Biochemist: The target is an SGNH hydrolase-type esterase domain-containing protein, and the site mixes exposed strand backbone, aromatic rings and charged helix faces. A minibinder has to cover the greasy parts while replacing the hydrogen bonds that the polar parts make with water.

The target sequence is MAPYGTNGDVVQNWTNTNSASWKKFDQQVAKYGKPTAVWVQICIFSFNGATFDEVKKLIANAREHAAPGATIYVTGQPLYESGWTCDLAGSGGPELTDRLARQAAADATLNVIYPGSFGRLGRGTTADSCHPNAAGQQLLGNQAVGFFGE

The starting binder is GKLDVKLDKKDNVRVIFVVGKLVVPDALKASKVKEHKFAVIDASGSGSSPGSVLIVYKKDKKNNATVSAHYFEKDDDELKEKSKTIKLPKH

Folding the sequences together gives this model.
């Protein structure tokens, strides 16, 4: 999911523990308690990209804000069909985020799970260059159920 | 936001929550847990609202499962909730 959300933030918003993103997350936690499972979807704007150091910081921040022993899943944003480009992430951006997620899972010190890649989205599954239409939402939702379900 | 909660053929509780274009799925084996809290950190997009959604699942003694989504709308600092209760089969 959700590099295509109307209200989502990119990696850099989550590396700053004082960000508006974390303050709002903390409101959720204050009312409902810390989550026992967290899904980190690595998303970028093309002009920002992301580094593995930033991804590590994001994961560390997520662990500090989650319940002790919480399961942390890390994925990239959705991949796209050949010949299709998400204008926000740019050519190669989705692949970068997927590679960073795989790299995080390969790093034994991070203790996170890469459940799989999302996609591919394209003409029949997008509402604009990046975001899923109804068919795309079904595709991504079914993948996520497989990844995060039992 | 729009919250959809249903049982699949294996009696897993499937949750799909959509706010704007963000889709948050979660699936839980219905008989497995009394409570589950699943957060999505949406490190994508643009805007001033949080990219996080918290899904809370609770099962009561009568096998009623209540799923609630806790989220923010774009440019709105009020924490919002959608919830749905379904009856689980007994096993």
């Amino acid at each position: 999911m959700a590099p295509y959300g109307t209200n989502g933030d990119v990696v850099q918003n989550w590396t700053n523990t004082n960000s508006a993103s974390w303050k709002k997350f903390d409101q959720q936690v204050a009312k409902y308690g810390k989550p026992t499972a967290v899904w980190v979807q690595i998303c970028i704007f093309s002009f920002n990209g992301a580094t593995f150091d930033e991804v590590k910081k994001l994961i560390a921040n997520a662990r500090e804000h989650a319940a002790p022993g919480a399961t942390i899943y890390v994925t990239g944003q959705p991949l796209y069909e050949s010949g299709w480009t998400c204008d926000l992430a740019g050519s190669g951006g989705p692949e970068l985020t997927d590679r960073l997620a795989r790299q995080a899972a390969a790093d034994a010190t991070l203790n996170v799970i890469y459940p799989g890649s999302f996609g591919r989205l394209g003409r029949g599954t997008t509402a604009d260059s990046c975001h899923p239409n109804a068919a795309g939402q079904q595709l991504l939702g079914n993948q996520a159920v497989g990844f995060f379900g039992e | 936001g729009k919250l959809d909660v249903k049982l699949d053929k294996k009696d897993n509780v499937r949750v799909i929550f959509v706010v704007g274009k963000l889709v948050v799925p979660d699936a839980l084996k219905a008989s497995k847990v009394k409570e589950h809290k699943f957060a999505v950190i949406d490190a994508s997009g643009s805007g001033s609202s949080p990219g996080s959604v918290l899904i809370v699942y609770k099962k009561d003694k009568k096998n009623n499962a209540t799923v609630s989504a806790h989220y923010f709308e774009k440019d709105d600092d009020e924490l919002k909730e959608k919830s749905k209760t379904i009856k689980l089969p007994k096993h």

How do they meet?

Structural biologist: The binder's fourth strand, from K37 to I41, pairs with the target's backbone from T36 to Q41, while neighbouring strands lie against target helices. All structures and binding verdicts here are predictions, untested by experiment.

Biochemist: The first trial is F38Y, in that pairing strand. What happens?

Structural biologist: It is predicted to impair binding. Phenylalanine rests against the target's A37, W39 and F148, whereas tyrosine keeps only A37. The binder shifts, and its K37 loses a backbone hydrogen bond to target A37. The added hydroxyl probably suits this nonpolar patch poorly.

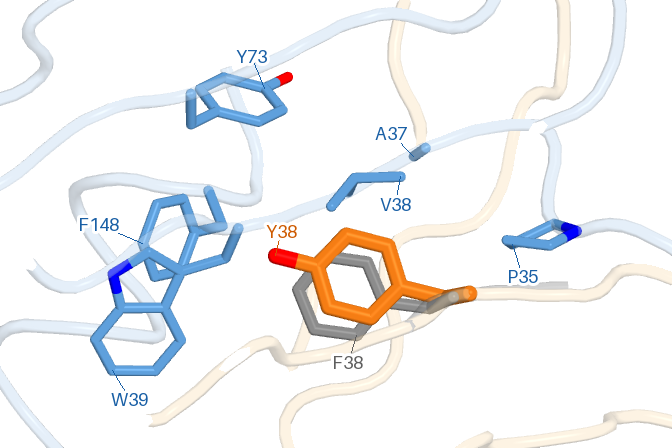
F38Y near target A37, W39 and F148, with the old side chain gray, the new one orange and target residues blue. Each close-up shows one of several predicted models, with close polar atoms joined by dashes; a bond that most other predictions lack is treated as absent in the text.

Biochemist: And K21G, in a binder loop?

Structural biologist: The calculation favors it, and it becomes the working design. Lysine forms a salt bridge with target D128 and leans on H131; glycine only grazes H131 and P132. Lost contacts don't explain a gain, though glycine may let the loop bend more comfortably.

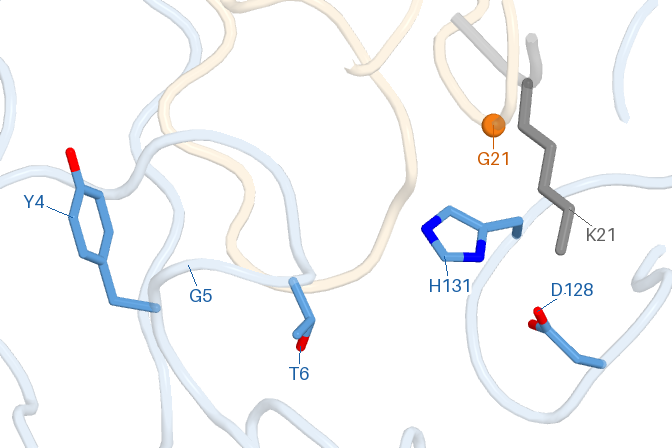
K21G beside target D128 and H131.

Biochemist: What about L54Y, on the fifth strand?

Structural biologist: That ranks worse than the working design. Tyrosine keeps leucine's contacts with target Q28 and Y32, reaches P35 and hydrogen-bonds to the G33 backbone. Elsewhere, though, the binder loses its packing against target P132, G141 and V145, so the larger ring may fit locally at the other side's expense.

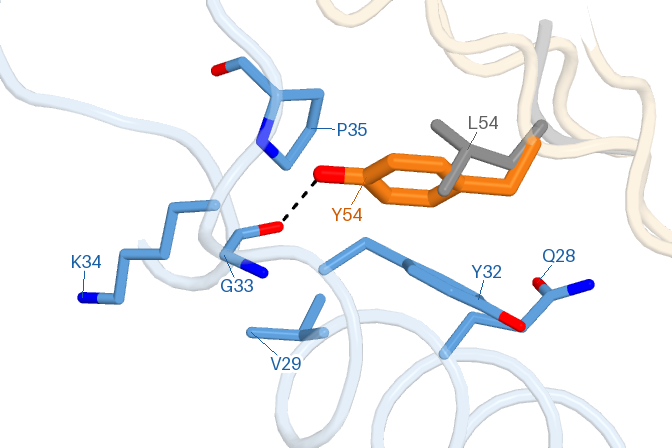
L54Y among target Q28, Y32, G33 and P35.

Biochemist: Next come R14P in the second strand and F72V in a loop.

Structural biologist: The predicted effect is strongly negative, with no reliable placement of the binder. In the working design, R14 lies along target G141, N142 and V145, hydrogen-bonding to N142, and F72 covers target K24, Q27 and Q28. Proline can disrupt a strand and valine covers less surface, so either could be responsible.

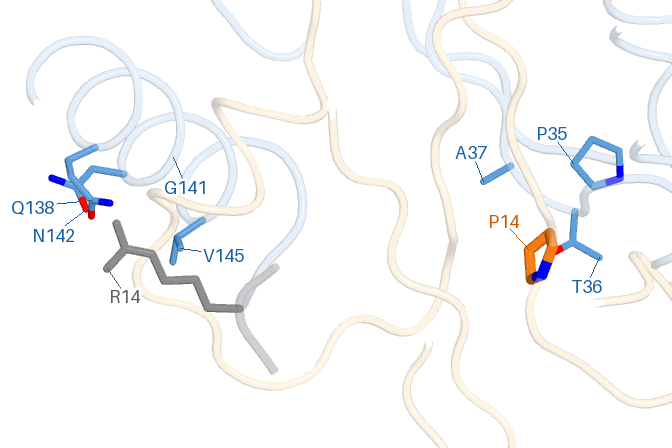
R14P near target G141, N142 and V145, with the variant laid onto the earlier design's pose.

Biochemist: How do D26A, in the third strand, and A43N, in a loop, fare together?

Structural biologist: The pair is less likely to bind, by the model. Position 26 has only glancing contacts either way. A43 touches target V11 and pairs with the Q41 backbone; asparagine instead hydrogen-bonds to W14 and that backbone, and packs against Q41 and C43. Binder contacts with target G141 and V145 disappear, but neither mutation can be singled out.

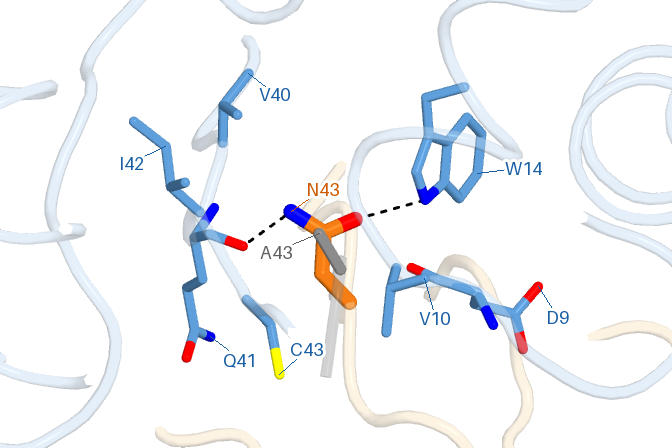
A43N beside target W14, Q41 and C43.

Biochemist: What of two loop mutations, G51Y and L79E?

Structural biologist: The calculation disfavors them. Tyrosine, like the glycine before it, merely brushes target W14. Glutamate gives up leucine's packing on target Q28, and binder S52 loses its backbone hydrogen bond to that residue. Weaker coverage of Q28 is a plausible cause, though either mutation could contribute.

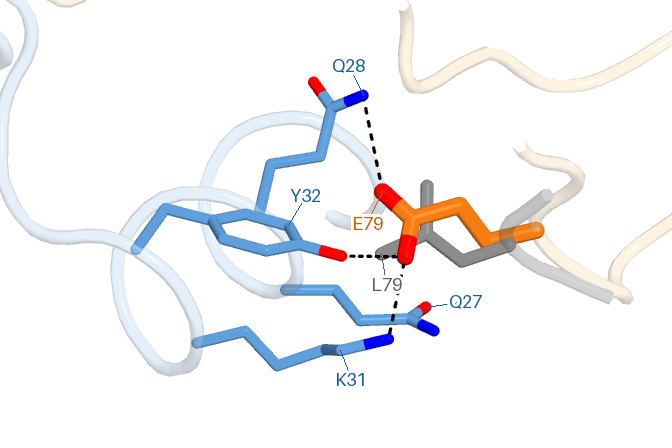
L79E near target Q27 and Q28.

Biochemist: And K32L with K74H, also in loops?

Structural biologist: They rank far worse, and the model cannot place the binder with confidence. K32 forms a salt bridge with target E150, which leucine cannot do, while K74 has no consistent target partner. That makes the lost charge pair a suspect, but only that.

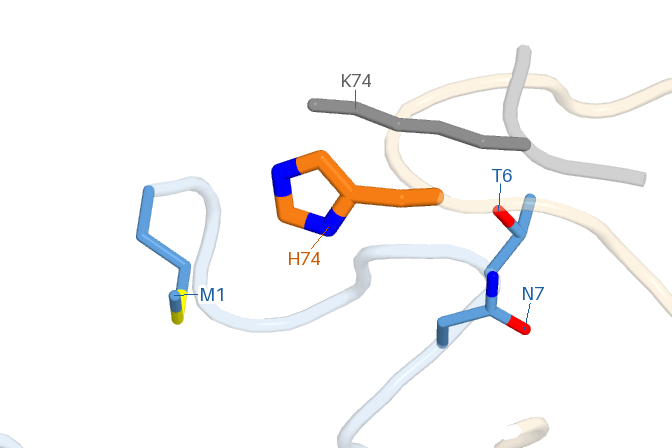
K74H with target M1, T6 and N7.

Biochemist: Now D26L in the third strand, with H70L in the sixth?

Structural biologist: Together they are predicted to improve binding, and both join K21G in the working design. Aspartate hardly reaches target F148, but leucine packs against its ring. L70 gives up histidine's hydrogen bond to target Y32 while keeping the packing there and the backbone bond to Q28. Nonpolar side chains plausibly suit both aromatic neighbours, although the credit cannot be divided.

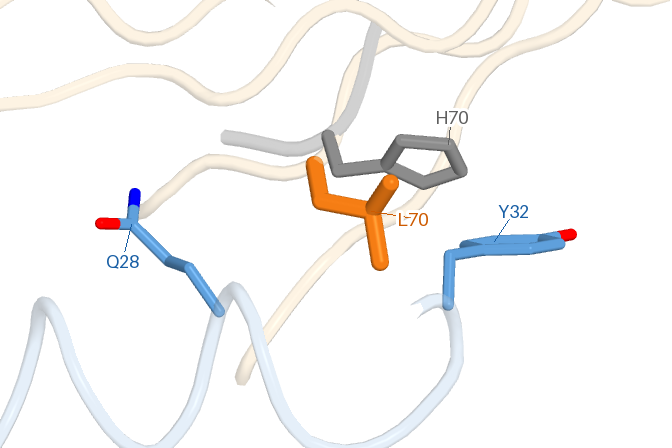
H70L against target Q28 and Y32.

Biochemist: What does A27G, in the third strand, do alongside F38W?

Structural biologist: The predicted effect is negative. Glycine removes the methyl group that rests on target V145. Tryptophan keeps target A37 and F148 but trades W39 for Y73. The lost methyl, a floppier strand or the bulkier ring could each matter.

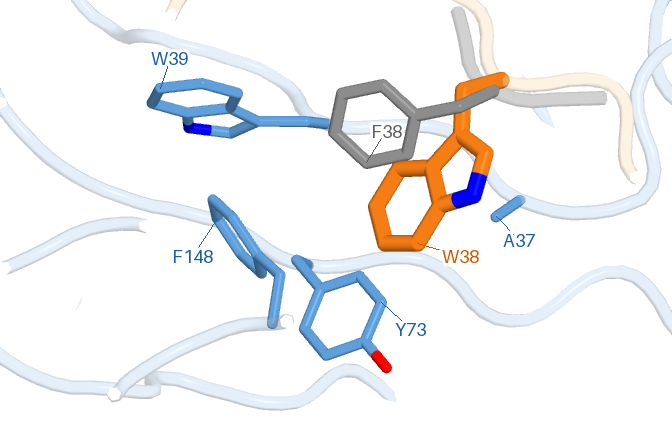
F38W among target A37, W39, Y73 and F148.

Biochemist: And A43D with S46P, in the loop after the pairing strand?

Structural biologist: This combination ranks worse. Aspartate loses alanine's backbone pairing with target Q41 and makes only faint contacts. Proline exchanges serine's hydrogen bond to target N7 for packing on F45 and L88. That packing may not repay the lost hydrogen bonds.

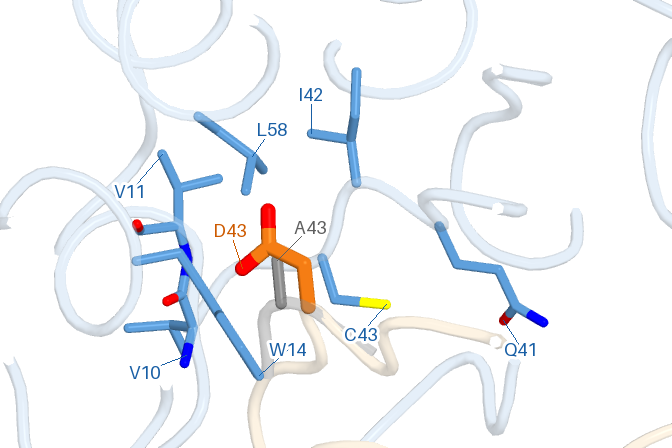
A43D near target V10, W14, Q41 and C43.

Biochemist: Suppose F38W comes with K37Q, its strand neighbour?

Structural biologist: Binding is less likely, by the model. Glutamine preserves lysine's hydrogen bonds but packs on target P35 instead of Y32. Tryptophan keeps all of phenylalanine's partners and adds target Y73, while binder V23 and L28 lose target L140 and E150. Both tryptophan trials show those losses, hinting that the ring is too large, though it is never tried alone.

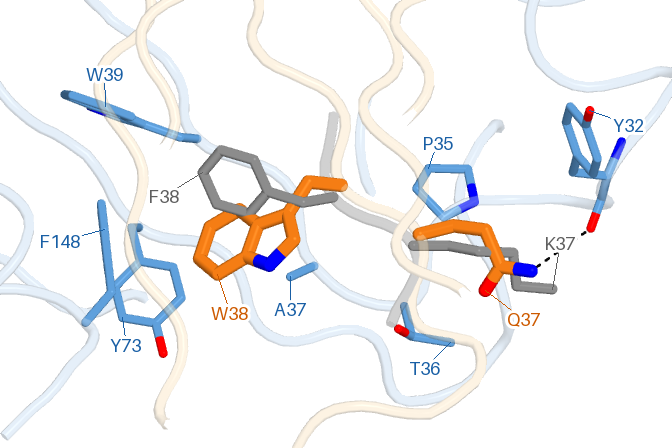
K37Q and F38W near target Y32, P35, W39, Y73 and F148.

Biochemist: What about L28I, on the third strand?

Structural biologist: It ranks about level, so the working design keeps leucine. Leucine packs against target E150, whereas isoleucine just skims F148 and G149. Other contacts come and go, suggesting that this one is dispensable.

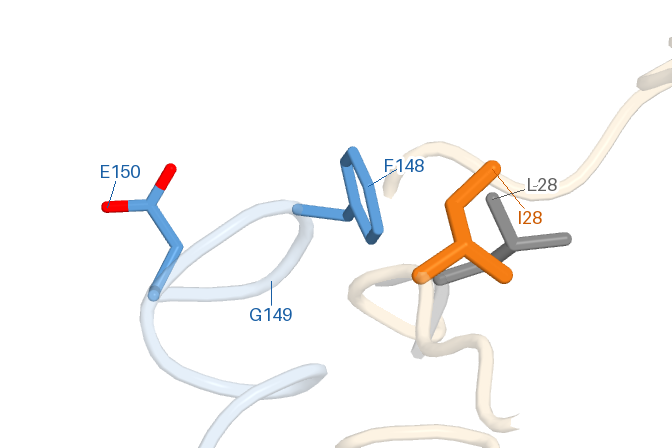
L28I beside target F148, G149 and E150.

Biochemist: And F72Y, back in a loop?

Structural biologist: The predicted effect is neutral, and it is not carried forward. The ring still covers target K24 and Q28, and tyrosine adds hydrogen bonds to Q27 and the K24 backbone. On such a polar surface, these may simply replace bonds to water.

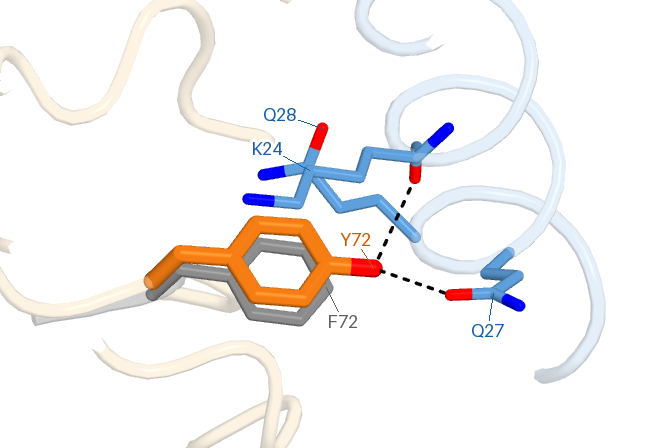
F72Y against target K24, Q27 and Q28.

Biochemist: What happens with E81L, on the seventh strand?

Structural biologist: It is predicted to impair binding severely. Glutamate makes a salt bridge with target K31 and both hydrogen-bonds to and packs on Y32. Leucine loses all of this and touches Q28 instead. As a lone mutation, it argues that the carboxylate matters here.

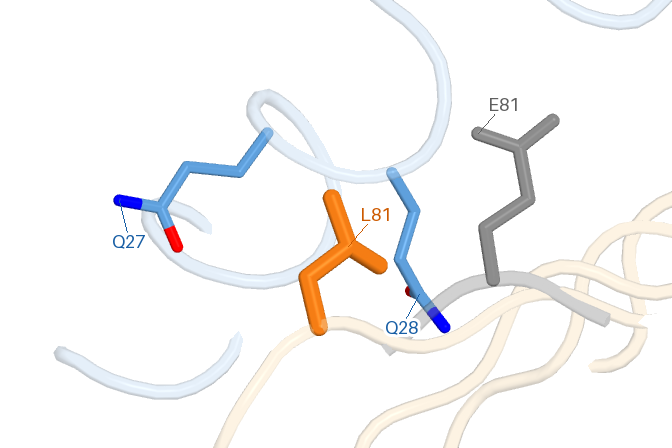
E81L near target Q27 and Q28, with the old binder laid onto the new pose.

Biochemist: How about P25T, in the third strand?

Structural biologist: The calculation disfavors it. Proline nestles among target W39, F118, L140 and A144, while threonine makes only light contact nearby. A compact nonpolar ring probably fills this hydrophobic hollow better than a side chain bearing a hydroxyl.

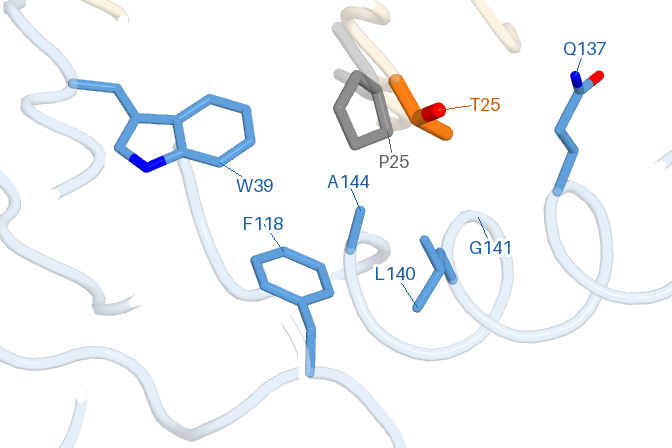
P25T among target W39, F118, L140 and A144.

Biochemist: And K29L, further along that strand?

Structural biologist: That ranks worse. Both side chains scarcely touch target E150, so local contacts don't explain it. Lysine may offer longer-range attraction to that acid, and the variant also loses binder packing on target W39, P132 and L140.

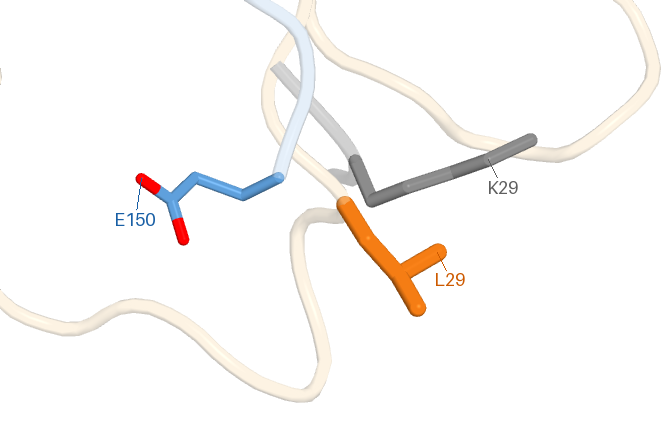
K29L near target E150.

Biochemist: Which design comes out best overall?

Structural biologist: The one carrying K21G, D26L and H70L. It is predicted to bind far better than the start, with a confidently modelled interface.

Its sequence is GKLDVKLDKKDNVRVIFVVGGLVVPLALKASKVKEHKFAVIDASGSGSSPGSVLIVYKKDKKNNATVSALYFEKDDDELKEKSKTIKLPKH

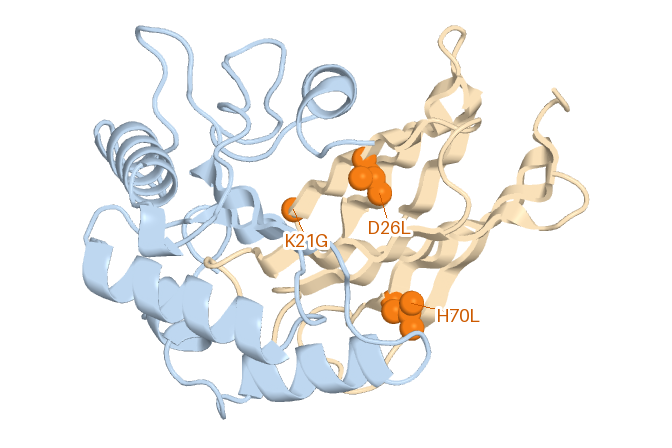
The final complex, with the target pale blue, the binder pale orange and side chains that differ from the start as orange spheres.

Biochemist: So what does this target want from a binder?

Structural biologist: The predictions favor a strand paired with the target's backbone from T36 to Q41, with binder I41 against target W14, W22 and F25. Beside it, they favor close-fitting nonpolar side chains: F38 against target W39 and F148, P25 in the hollow by target L140, and, judged as a pair, L26 and L70 on target F148 and Y32. The binder needs an acid at 81, facing target K31 and Y32, and does better with glycine than lysine at 21 and lysine than leucine at 29. Either phenylalanine or tyrosine serves at 72.

They disfavor tyrosine at binder positions 38 and 54 and threonine at 25. Paired mutations also caution against tryptophan at 38, polar replacements for A43, and losing R14 or K32. Above all, they discourage judging a side chain by its own new contacts, since these often come with losses elsewhere in the interface.